# Side-chain changes in a minibinder against a UPF0102 protein

The target was UPF0102 protein BECKTC1821D_GA0114238_101334, from unclassified Candidatus Kentron.

Target sequence: MPPGERGARAERAAEDYLRGKGMKTLARNHRCKFGEIDLILGENASDGSITIIFVEVRFRGNPRFGTGAESVDYRKRQRIIMAARHYLQQNPTLRDKPCRFDIVSISPRRKNGNDDICWIPAAFEA

Starting binder sequence: MSRVSVEDVDRLADRALELIDERGEEALSAEQVLRIFDYLMAARAGDEEAFRAAEAMLDEAEQ

All structures and binding outcomes here were computed rather than measured, so they are best read as a prediction model's plausible guesses.

## 1. Asp21→Val

Asp21, in the binder's first helix, formed a salt bridge with target Arg79 and a backbone hydrogen bond to target Arg75. The valine mutant came out far behind the starting design in the prediction, with no reliable placement on the target. Valine cannot pair with arginine, so losing the charge was a likely cause. The starting design remained the parent sequence, the best so far and the basis for the next mutant.

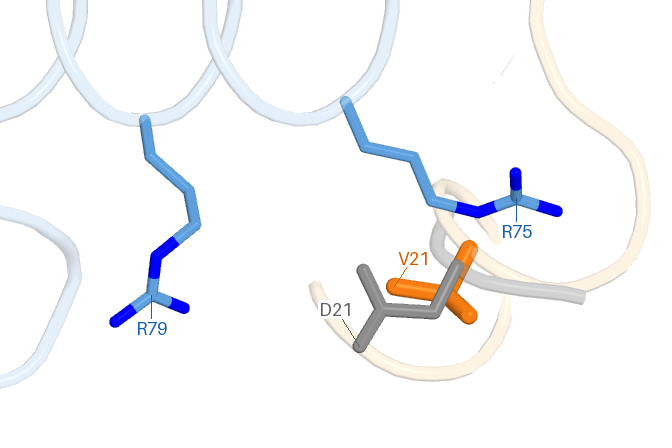
Asp21→Val beside target Arg75 and Arg79, with the old side chain gray, the new one orange and target residues blue. The close-ups each come from a single predicted structure, whose polar contacts are dashed; some don't hold up in repeat predictions, and the text doesn't count them.

## 2. Asp14→Gln/Leu34→Ser/Phe37→Leu

Binder Asp14 formed a salt bridge with target Lys33. In the second helix, binder Leu34 rested against target Ile81, and binder Phe37 against target Phe34, Met82, Arg85 and His86. By the model, this mutant was much less likely to bind, and it was dropped. No convincing complex emerged. Removing a charge and shrinking two hydrophobic side chains could each have contributed.

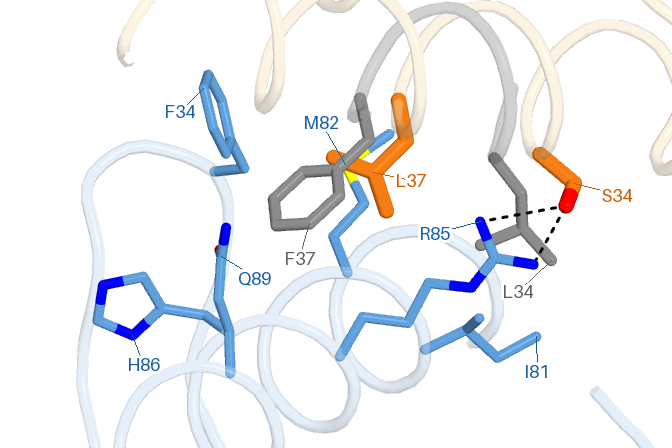
Phe37→Leu and Leu34→Ser with target Phe34, Ile81, Met82, Arg85 and His86.

## 3. Asp10→Glu/Asp14→Pro/Glu25→Leu

Binder Asp10 lay against target Lys33, the salt-bridge partner of Asp14, while Glu25 in the binder's loop touched target Tyr74. The prediction put this mutant far behind the parent sequence and left its position uncertain. Proline both removes the charge and tends to break helices, making it a suspect, though it was not tested alone.

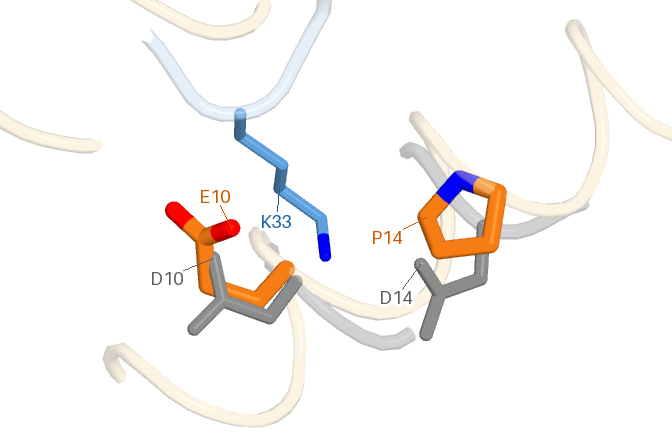
Asp10→Glu and Asp14→Pro near target Lys33, overlaid on the parent's pose.

## 4. Glu25→Phe

This change replaced only Glu25, the binder loop residue leaning on target Tyr74. Binding became much less likely, by the model, and the parent sequence stayed. There was no trustworthy pose to show the two aromatic rings stacking. The loop may have needed glutamate's combination of reach and charge.

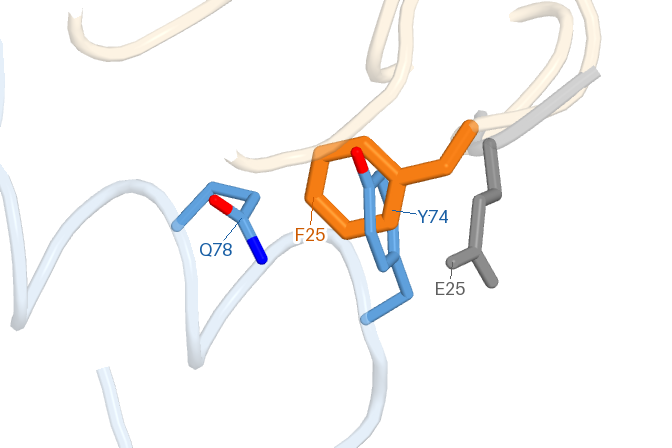
Glu25→Phe near target Tyr74 and Gln78, overlaid on the parent's pose.

## 5. Leu17→Phe

Leu17, in the binder's first helix, nestled against target Phe34 and Arg79. The mutant came out behind in the prediction and was not kept. Its contacts could not be assigned with confidence. Both side chains are hydrophobic, so the larger, flatter ring may simply have fitted less well.

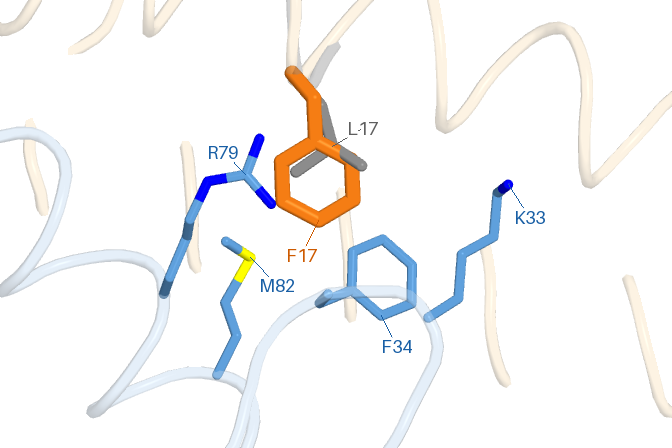
Leu17→Phe among target Lys33, Phe34, Arg79 and Met82, overlaid on the parent's pose.

## 6. Glu25→Asp/Ala30→Val/Met41→Leu

Binder Glu25 touched target Tyr74, binder Ala30 made a backbone hydrogen bond to the same tyrosine, and binder Met41 met target Phe34. Together the changes fell far behind the parent sequence in the prediction, without a dependable binding arrangement. A shorter acid in the loop or a branched valine at the start of the second helix might have disturbed the fit around the tyrosine, but their effects could not be separated from that of Leu41.

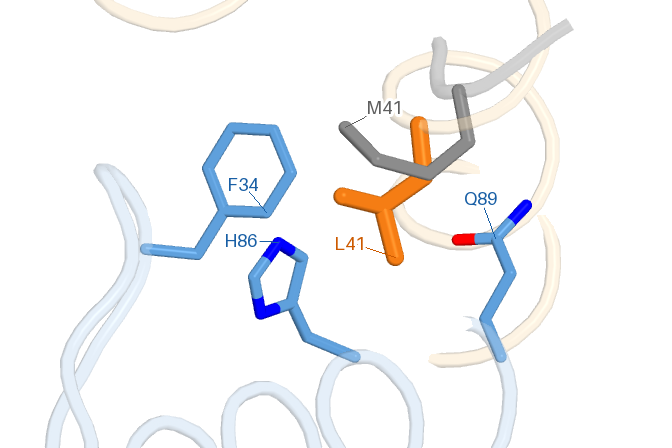
Met41→Leu with target Phe34, His86 and Gln89.

## 7. Glu22→Pro

Glu22, late in the binder's first helix, only grazed target Arg75. The model rated the proline mutant much less likely to bind than the parent sequence and could not place it securely. With so little direct contact to lose, the likelier problem was backbone distortion next to binder Asp21.

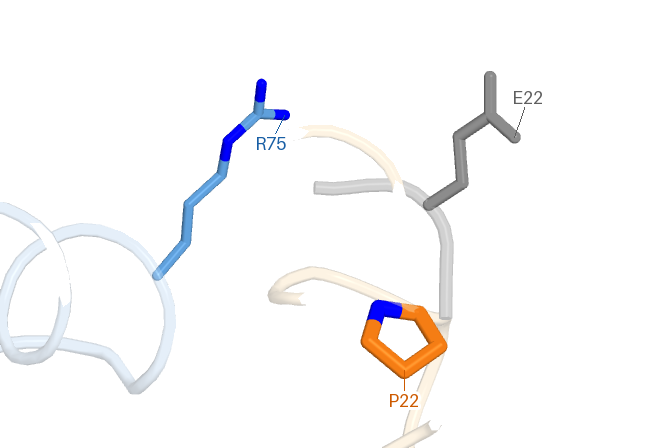
Glu22→Pro beside target Arg75.

## 8. Asp14→Glu/Glu25→Ala/Ala30→Ser

Binder Asp14 paired with target Lys33, while binder Glu25 and Ala30 met target Tyr74 through packing and a backbone hydrogen bond, respectively. This combination came out far behind in the prediction and was discarded. Its interface was unresolved. Trimming Glu25 may have cost contact with the tyrosine, although either other change could also have mattered.

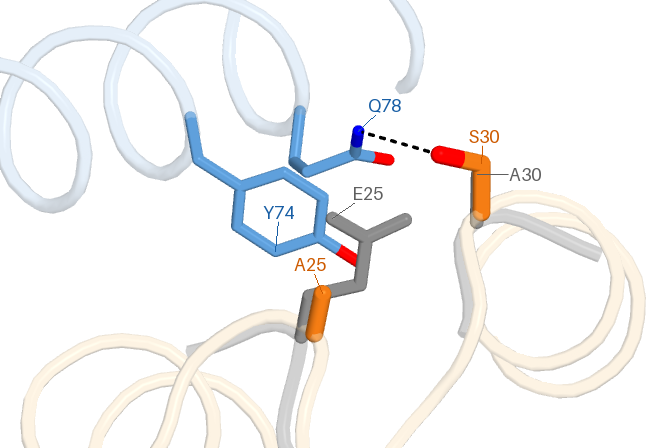
Ala30→Ser and Glu25→Ala with target Tyr74 and Gln78.

## 9. Phe37→Leu

Binder Phe37, which contacted target Phe34, Met82, Arg85 and His86, was now changed alone. The mutant was less likely to bind than the parent sequence, by the model, and had no well-defined pose. Leucine probably covered this broad patch less fully than the ring had. The setback was smaller than in mutant 2, suggesting that one or both of the other changes there had added to the cost.

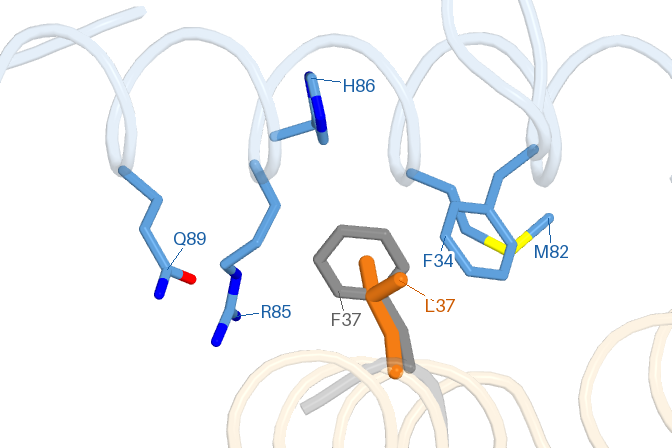
Phe37→Leu with target Phe34, Met82, Arg85, His86 and Gln89.

## 10. Ala45→Arg

Ala45, in the binder's second helix, had no consistent contact with the target. The arginine mutant came out ahead in the prediction and became the parent sequence. Arg45 found no regular partner on the target either, so the contacts did not explain the gain.

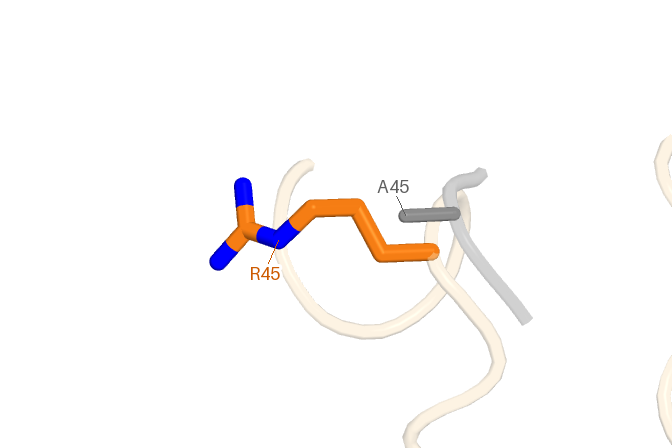
Ala45→Arg, with no target residue close enough to be drawn.

## 11. Ser29→Thr

Ser29, in the binder's loop, made a backbone hydrogen bond to target Tyr74. With threonine, the design dropped far behind the new parent sequence in the prediction. The hydrogen bond persisted, leaving the result unexplained by that contact. Perhaps the added methyl group strained the turn into the second helix.

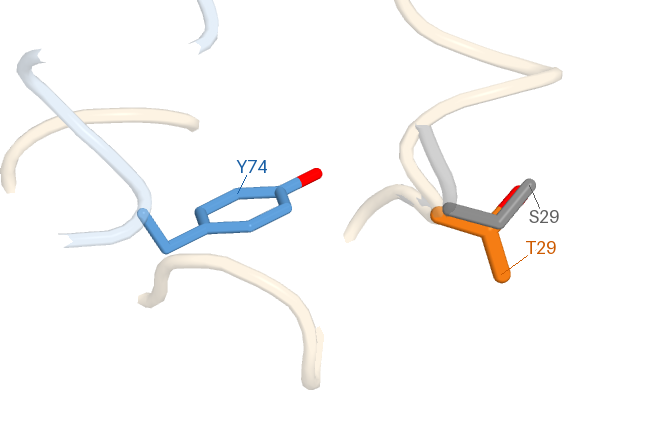
Ser29→Thr beside target Tyr74.

## 12. Phe37→His

Histidine replaced the binder ring that lay among target Phe34, Met82, Arg85 and His86. By the model, binding was much less likely, and the change was set aside. No credible pose was obtained. Histidine is aromatic but smaller and more polar; taken with the leucine result, this suggested that the site favored both a broad ring and hydrophobicity.

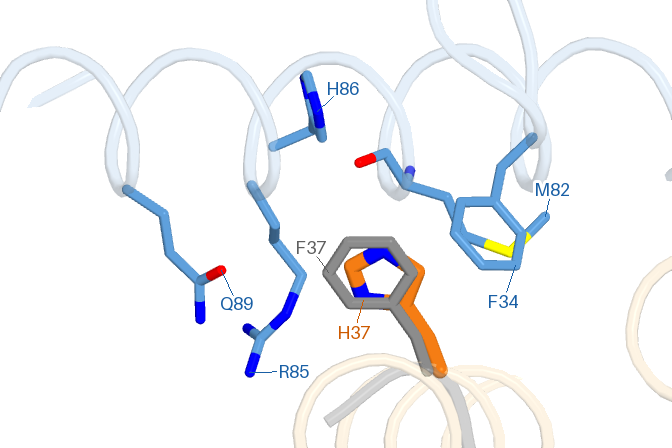
Phe37→His with target Phe34, Met82, Arg85, His86 and Gln89.

## 13. Ile20→Leu

In the parent sequence, Ile20 of the first helix only brushed target Tyr74, Arg75, Gln78 and Met82. The prediction placed the leucine mutant far ahead, and it became the parent sequence, retaining Arg45. Leu20 settled against target Tyr74 and Gln78. Leucine is the same size as isoleucine but branches farther from the backbone, which probably brought its bulk closer to the target and also suited the helix.

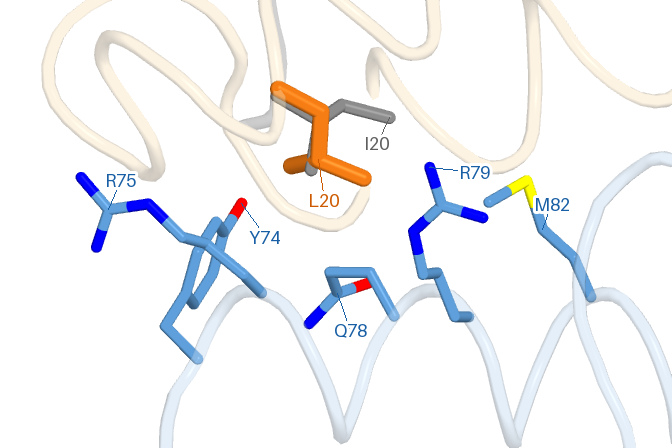
Ile20→Leu with target Tyr74, Arg75, Gln78, Arg79 and Met82.

## 14. Leu17→Ala/Val33→Met/Met41→Phe

Binder Leu17 contacted target Lys33, Phe34 and Arg79, and binder Val33 sat against target Gln78 and Met82. Binder Met41 now only skimmed target Phe34, His86 and Gln89. The mutant was much less likely to bind than the parent sequence, by the model, and its placement was unclear. Alanine may have left a gap, or the larger residues may have crowded the interface.

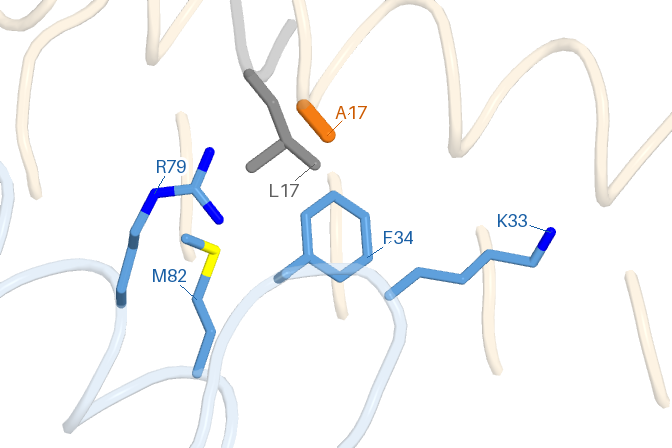
Leu17→Ala with target Lys33, Phe34, Arg79 and Met82.

## 15. Leu28→Ile/Leu34→Ile/Leu40→Phe

Leu28, in the binder's loop, made a backbone hydrogen bond to target Tyr74, while binder Leu34 and Leu40 touched target Ile81 and Phe34, respectively. This mutant finished far behind in the prediction, so the parent sequence stood. No reliable complex was modelled. All three positions stayed hydrophobic, which pointed to shape as the problem without identifying where.

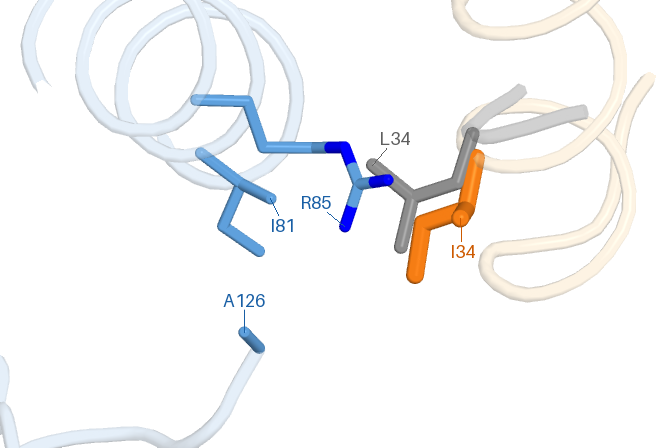
Leu34→Ile with target Ile81, Arg85 and Ala126.

## 16. Ala16→Leu/Ala27→Gly/Asp38→Glu

Neither Ala16 in the binder's first helix nor Ala27 in its loop touched the target consistently; Asp38 in its second helix formed a salt bridge with target Arg85. The mutant came out ahead in the prediction, and all three changes were kept.

Leu16 reached target Phe34, while Gly27 still had no regular partner. Glu38 preserved the salt bridge and added a hydrogen bond to target Gln89, against which binder Met41 now also rested. The longer side chains plausibly extended the interface, but no single change could be credited.

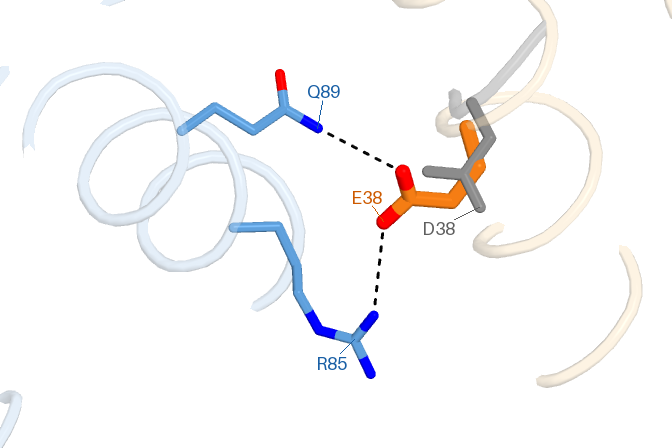
Asp38→Glu with target Arg85 and Gln89.

## The final design and what the predictions favored

The best design was mutant 16, carrying Ala16→Leu/Ile20→Leu/Ala27→Gly/Asp38→Glu/Ala45→Arg. It came out far ahead of the start in the prediction, with a confidently modelled interface.

Final binder sequence: MSRVSVEDVDRLADRLLELLDERGEEGLSAEQVLRIFEYLMAARRGDEEAFRAAEAMLDEAEQ

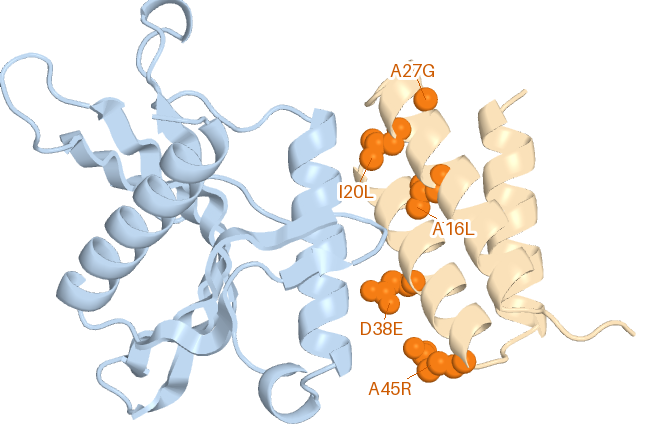
The final complex, with the target pale blue, the binder pale orange and side chains that differ from the start as orange spheres.

The predictions favored a closely fitted hydrophobic face on the binder. The clearest preferences were leucine at 20, against target Tyr74, Arg75 and Gln78; phenylalanine at 37, against target Phe34, Met82, Arg85 and His86; and leucine at 17, against target Lys33 and Phe34. Binder Ala13, Leu16, Val33, Leu34, Leu40 and Met41 completed that face, though none was tested alone.

Around it, the favored design paired binder acids with target bases: Asp14 with Lys33, Asp21 with Arg79, and Glu38 with Arg85. Binder Glu25 and the backbone hydrogen bonds of residues 28 to 30 held target Tyr74, and binder Arg45 was preferred for no evident contact reason.

By the model, the things to avoid were proline in the first helix, loss of the acid at 21, a smaller or more polar residue at 37, phenylalanine at 17 or 25, and even an extra methyl group at loop position 29.